The target was bacterial thioredoxin.

Target sequence: MSTVNVTDSSLEQVIQNNKLVLLDFWAPWCGPCRIIGPILEQLADELGSEVLVAKLNVDDNQLSAAKYRIQGIPTLKLFHNGKEVETFVGVQPLQTLKSAIKQYV

Starting minibinder sequence: SYTEDELRALKELSMVFFRFKRRLRRAKENNEEDTSELEEIIRELQRLFRRYMRKKLYLFAKEAGDFVKSAKRELKDYRRDYRNGKYAHNR

The two are predicted to dock like this:
Amino acid sequence: MSTVNVTDSSLEQVIQNNKLVLLDFWAPWCGPCRIIGPILEQLADELGSEVLVAKLNVDDNQLSAAKYRIQGIPTLKLFHNGKEVETFVGVQPLQTLKSAIKQYV
Amino acid sequence: SYTEDELRALKELSMVFFRFKRRLRRAKENNEEDTSELEEIIRELQRLFRRYMRKKLYLFAKEAGDFVKSAKRELKDYRRDYRNGKYAHNR
């Protein structure tokens, strides 16, 4: 499984139509976001059948950034059955993300 | 893997970079003349740069320094564009 790009127009549908979504709010100018990217690709490879790993570029999708009160990037949000259940600000180790995901599997 | 100091630096940079970009976008959207908050964020990045240098976190110091250079250019461009009326109808 690979990561999925979402936009202001597709985000709500993706969150509601998938049991578990890990959403990465990022931007091209964000140095730390380049570090989390490979971690998310590995997560998608290992757990992609259990979680949809999605990415949203905040430069192009300001409505979603505002709706979810994003104050720094990368920010990862975990959605379970359409409801936001966890937030992670900054780069996170792979094992931290895996442990959080497994709580909802 | 990253040390605690490195993870803290990554989080600090993610927050301050985002705050600068968001504040600049808001200034453009609202045609704001006062740029003092943007200047303050740049000073914060310069303080982070100096702290990262002292802690020998050189890659993070480079990230902070590169962003300061870019942010100063963006602020200069905004001030010129503001004087030229570029954002006067963006409210």

All structures and binding outcomes described here came from computation rather than experiment.

## Round 1: position 21

The binder mutation K21->R ranked far lower than the starting design. Lysine, in helix 1, had rested against target W29, whereas the arginine variant could not be placed reliably on the target. Both are positively charged, so the side chain's shape probably mattered here.

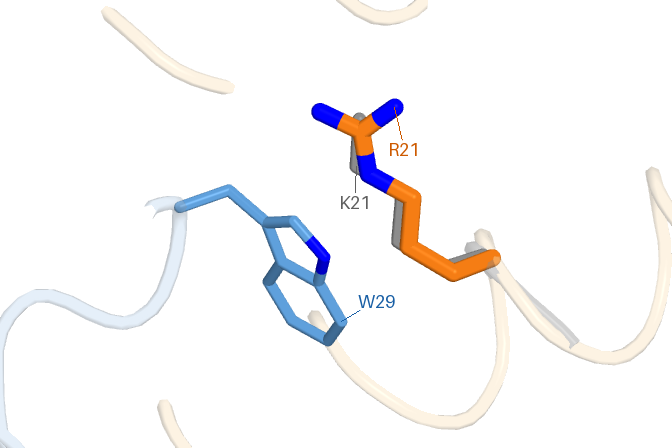
Binder mutation K21->R beside target W29, with the old side chain in gray, the new one in orange and the target in blue. Each close-up shows one of several predicted models, with close polar atoms joined by dashes; the text follows the consensus of the predictions, so the two can differ.

## Round 2: position 2

Y2->M, in the binder's N-terminal loop, ranked lower than the parent. Tyrosine had packed against target I35, but methionine found no lasting partner, and binder M15 lost its contact with target Q71. A rigid ring may have settled on I35 more readily than a flexible chain.

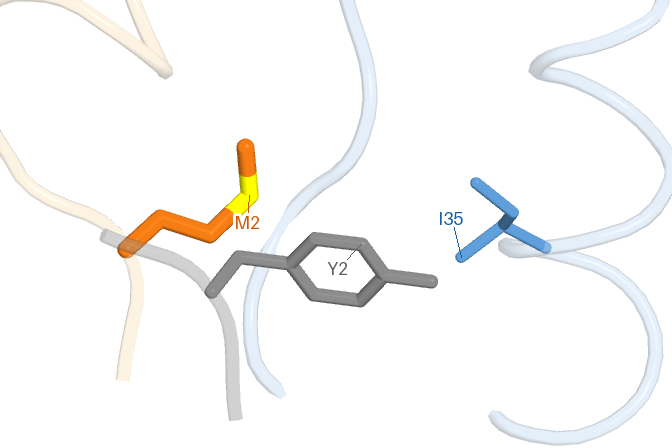
Binder mutation Y2->M with target I35.

## Round 3: position 63

With E63->F in helix 3, the design ranked higher and became the parent. Glutamate had only grazed target G31 and R34, while phenylalanine lay against G31, P32 and I35. This largely nonpolar patch appeared to suit an aromatic ring better than a carboxylate, despite the nearby arginine.

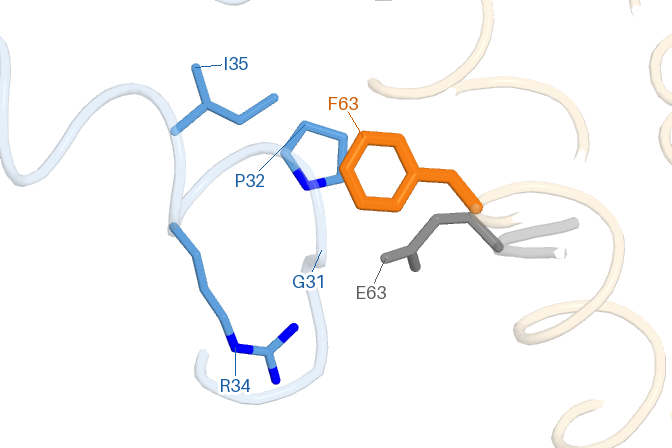
Binder mutation E63->F with target G31, P32, R34 and I35.

## Round 4: positions 17 and 18

The helix 1 pair F17->Q/F18->Y ranked higher, and both mutations were carried forward. Binder F17 had packed against target W29 and P32, whereas glutamine only skimmed the stretch from W29 to P32. Binder Y18 kept the old ring's contacts with target W29 and I70 through I73. The contacts did not explain the gain, and this round alone could credit neither mutation.

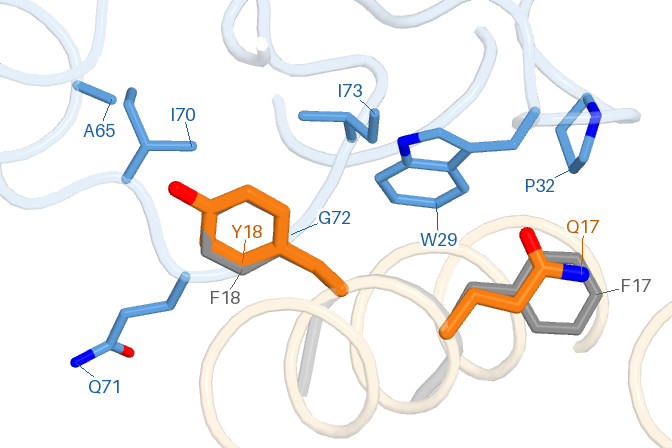
Binder mutations F17->Q/F18->Y with target W29, P32, A65 and I70 through I73.

## Round 5: position 17

Q17->N lowered the ranking. The binder's glutamine had lightly touched target W29, C30, G31 and P32, and asparagine brushed only W29. Being a methylene shorter, it probably held its amide too far from the rest of that segment.

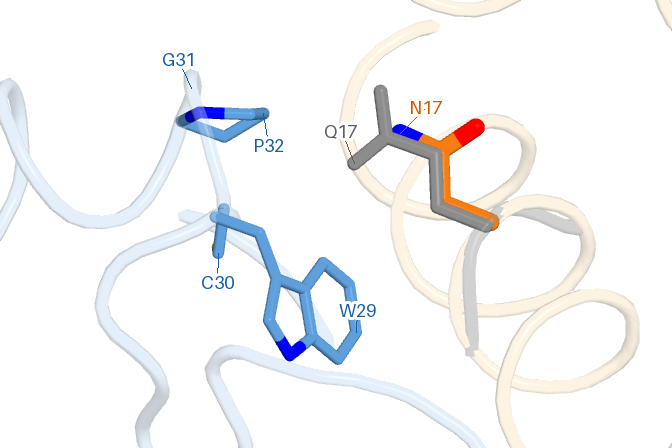
Binder mutation Q17->N with target W29, C30, G31 and P32.

## Round 6: position 63

F63->N ranked far below the parent. The binder's phenylalanine had covered target G31, P32 and I35, and with asparagine no dependable binding arrangement emerged. Together with round 3, this suggested that the patch favored a large hydrophobic surface over a polar group.

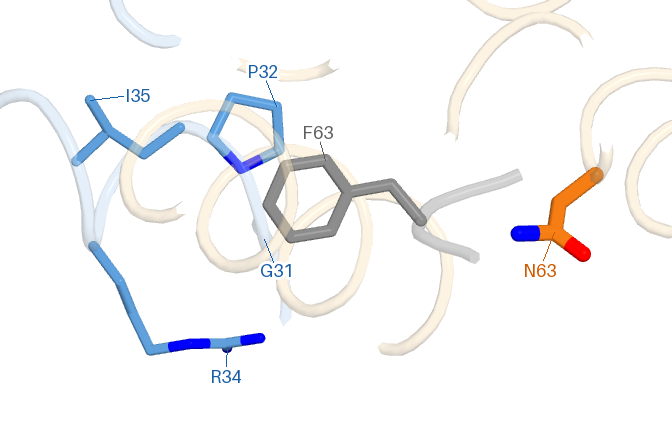
Binder mutation F63->N, overlaid on the parent's pose, with target G31, P32, R34 and I35.

## Round 7: position 21

The K21->Y variant ranked far lower. Tyrosine still met target W29, as lysine had, but binder M15, F63 and F67 lost their respective contacts with target Q71, P32 and W29. The ring may have shifted the binder as a whole. Arginine and tyrosine both end in broad, flat groups, so this site seemed to prefer the slimmer lysine.

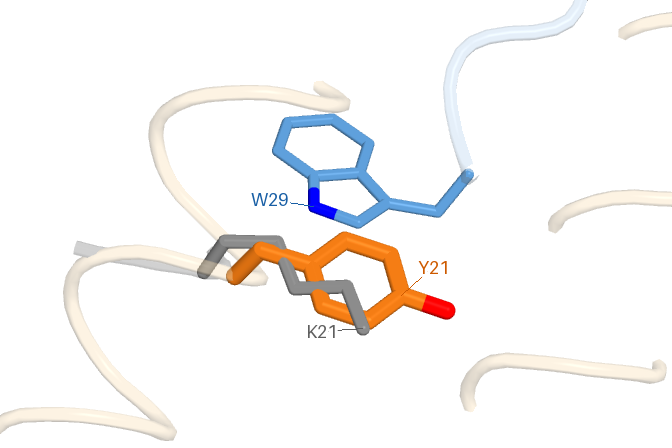
Binder mutation K21->Y with target W29.

## Round 8: position 18

The reversion Y18->F ranked lower than the parent. Either ring contacted target W29 and I70 through I73, and binder Q17 even gained packing against W29 in the variant. This comparison isolated the tyrosine hydroxyl as helpful alongside Q17, perhaps through a polar interaction with the target loop, although no such bond was evident at this stage.

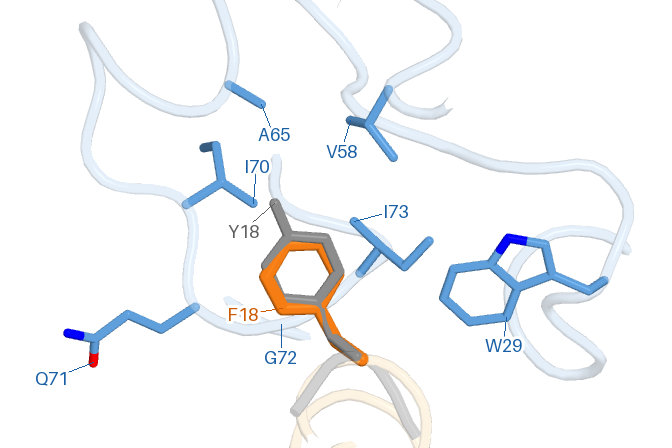
Binder mutation Y18->F with target W29, V58, A65 and I70 through I73.

## Round 9: positions 7 and 17

L7->Y/Q17->W, both in helix 1, sent the ranking much lower. Binder L7 had touched target P93, and tyrosine also reached V91 and Q92. Tryptophan replaced glutamine's light contacts by packing against target W29 and hydrogen bonding to its backbone, while binder L10 gained target I35.

However, binder M15, F63 and F67 lost the same contacts as in round 7. The added bulk may have disturbed the wider fit, though the effects of the two mutations could not be separated.

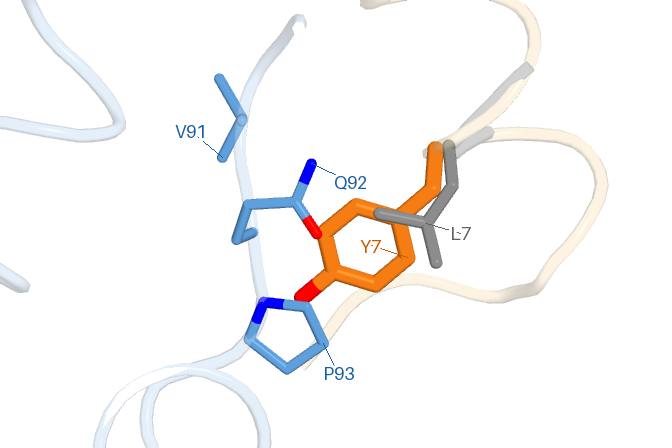
Binder mutation L7->Y with target V91, Q92 and P93.

## Round 10: position 18

Y18->V ranked far lower. Valine retained target Q71, G72 and I73 but gave up tyrosine's contacts with W29 and I70. Binder L7 also lost target P93, and new packing by binder S14 and Q17 did not compensate. A short, branched side chain apparently could not bridge the two target loops as an aromatic ring did.

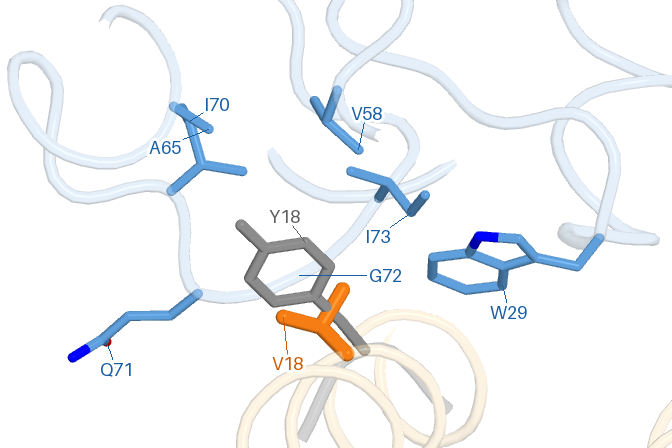
Binder mutation Y18->V with target W29, V58, A65 and I70 through I73.

## Round 11: positions 11 and 25

The ranking fell with K11->F/R25->Y in helix 1. Phenylalanine contacted target V89 as lysine had. Tyrosine stayed against target Q62 but lacked arginine's hydrogen bond to it and its salt bridge with target D59. Elsewhere, binder L13 gained target P32 and binder L7 lost target P93. The missing polar interactions were a plausible cause, but neither mutation was tested alone.

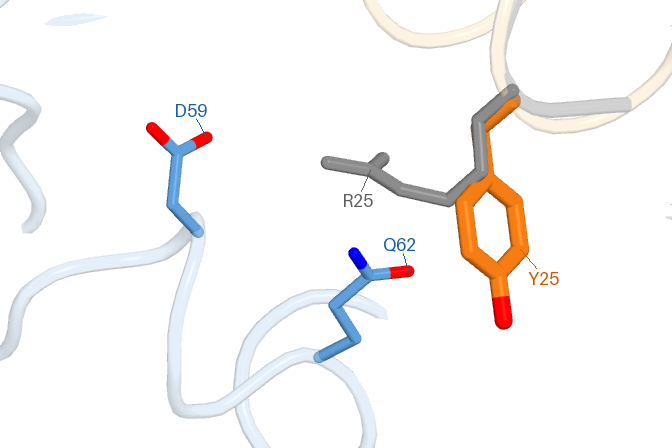
Binder mutation R25->Y with target D59 and Q62.

## Round 12: positions 22 and 25

R22->N/R25->K ranked below the parent. Binder R22, in helix 1, had grazed target I70 and Q71, while asparagine made no persistent contact. Lysine preserved the packing and hydrogen bond with target Q62 but not the salt bridge to D59. Shorter reach at either position may have outweighed the new packing of binder L13 and Q17 against target P32 and W29, respectively.

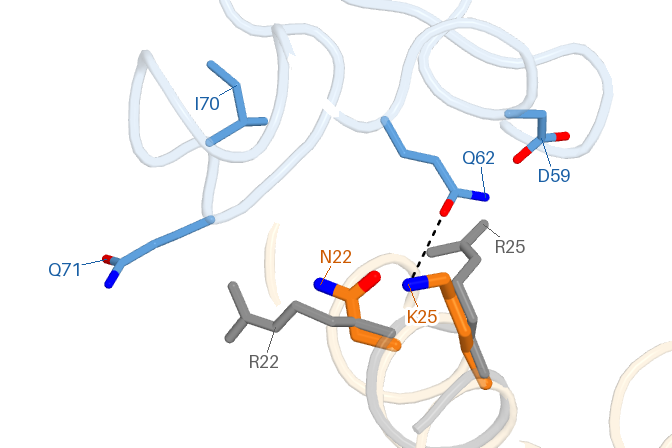
Binder mutations R22->N/R25->K with target D59, Q62, I70 and Q71.

## Round 13: position 14

S14->Q, in helix 1, ranked far lower. The binder's serine had sat against target I73, close enough for a hydrogen bond between their backbones. The glutamine variant yielded no reliable model of the complex, probably because so close an approach left no room for a long side chain.

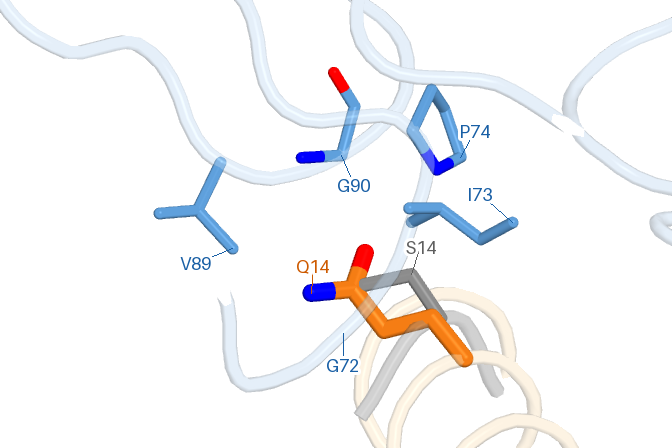
Binder mutation S14->Q with target G72, I73, P74, V89 and G90.

## Round 14: position 14

S14->G ranked far higher, and this variant became the parent. Glycine gave up serine's packing and backbone hydrogen bond with target I73, making only glancing contact with P32, G72 and I73. Meanwhile, binder L7, L10 and K11 gained contacts with target V91, I35 and G90, respectively. Although glycine usually destabilizes helices, removing the side chain may have let helix 1 settle more closely against the target.

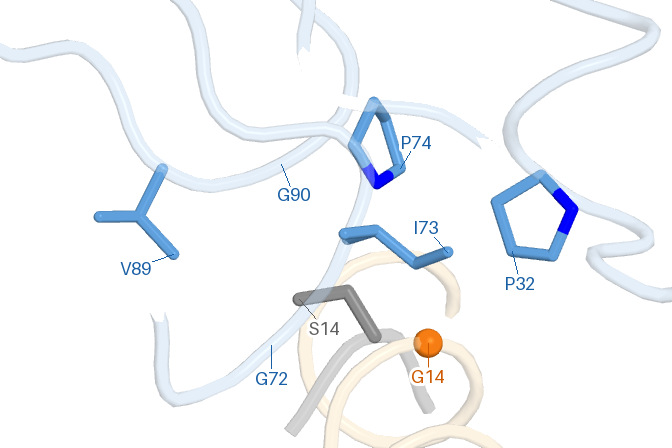
Binder mutation S14->G with target P32, G72, I73, P74, V89 and G90.

## Round 15: positions 25 and 59

The combination R25->Y/L59->F ranked far below the new parent. Tyrosine kept arginine's packing and hydrogen bond with target Q62, and phenylalanine in helix 3 packed against target I35, which leucine had scarcely reached. These contacts did not account for the drop. R25->Y had also appeared in the lower-ranked variant of round 11, but again with a second mutation.

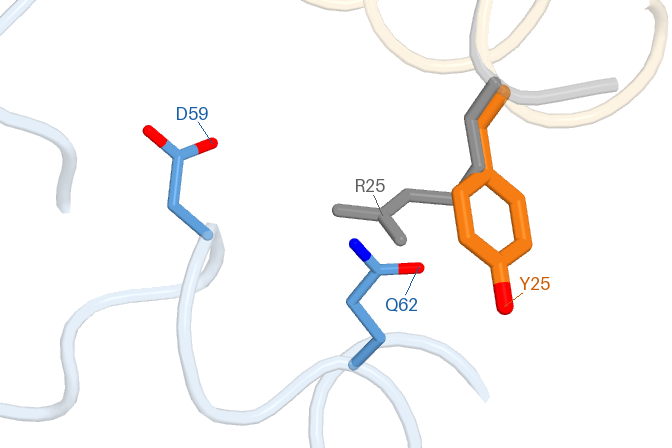
Binder mutation R25->Y with target D59 and Q62.

## Round 16: position 63

F63->Y left the ranking essentially unchanged, and the parent was retained. Both binder rings lay against target G31, R34 and I35, although tyrosine lost the contact with P32. The aromatic ring seemed to be the important feature, with the hydroxyl tolerated but offering no clear benefit.

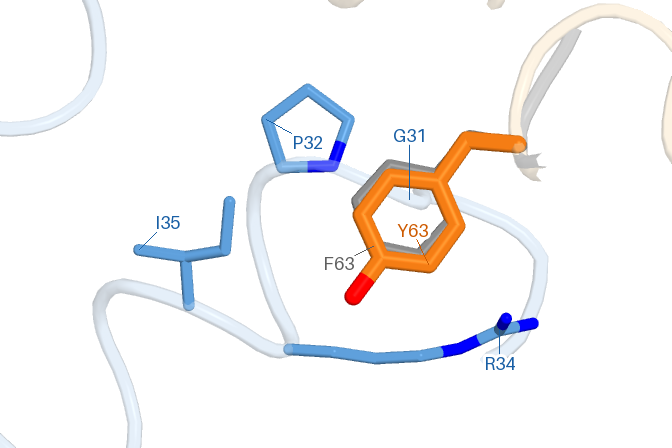
Binder mutation F63->Y with target G31, P32, R34 and I35.

## Round 17: position 10

With L10->V in helix 1, the design ranked far lower. Leucine had contacted target P32, I35 and V91, and valine traded I35 for P74 and G90. Binder Y2 and F60 picked up contacts, but binder L7 lost target P93, binder K11 lost target G90, and binder Q17 lost a hydrogen bond to the backbone of target G31. Valine, being shorter and less suited to a helix, may have altered how helix 1 was seated.

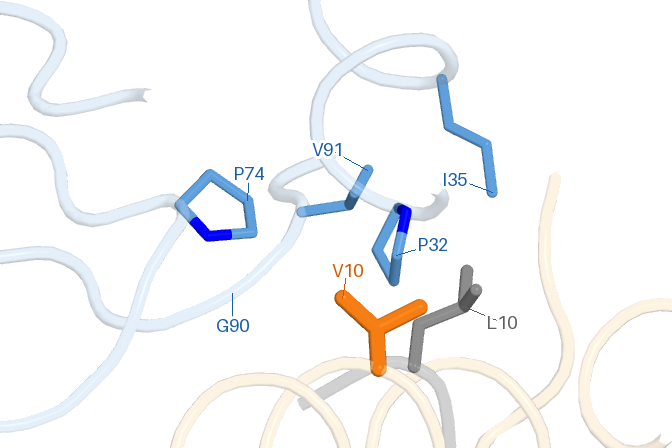
Binder mutation L10->V with target P32, I35, P74, G90 and V91.

## Final design and target preferences

The best design of the series carried S14->G/F17->Q/F18->Y/E63->F. It ranked far higher than the start, and its interface was predicted with confidence.

Final sequence: SYTEDELRALKELGMVQYRFKRRLRRAKENNEEDTSELEEIIRELQRLFRRYMRKKLYLFAKFAGDFVKSAKRELKDYRRDYRNGKYAHNR

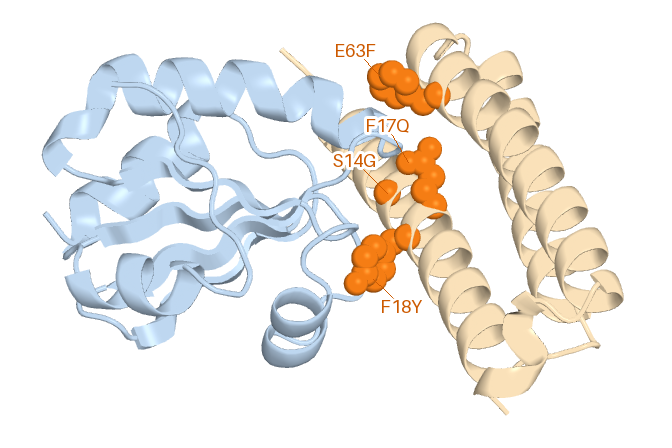
The whole final complex, with the target in pale blue, the binder in pale orange and side chains that differ from the start as orange spheres.

The predictions favored a binder that laid helix 1 close to the target's I70 to I73 loop and surrounded target W29 with binder Q17, Y18, K21 and F67. Glycine was the best residue tried at binder position 14, where space appeared tight. Position 18 favored an aromatic ring spanning target W29 and that loop, preferably tyrosine, which hydrogen bonded to the I70 backbone in the final model. Glutamine at position 17 reached the backbone of target G31, and lysine was preferred at position 21.

The nonpolar patch around target P32 and I35 favored leucine at binder position 10, phenylalanine or tyrosine at 63, and tyrosine over methionine at 2. Arginine at binder position 25, facing target Q62, seemed worth keeping, though that evidence came only from paired mutations.

Predicted binding suffered with a long side chain at binder position 14, valine at 10 or 18, asparagine at 17 or 63, and arginine or tyrosine at 21. The predictions also disfavored variants whose larger side chains added local contacts at the expense of packing elsewhere around target W29 and P32.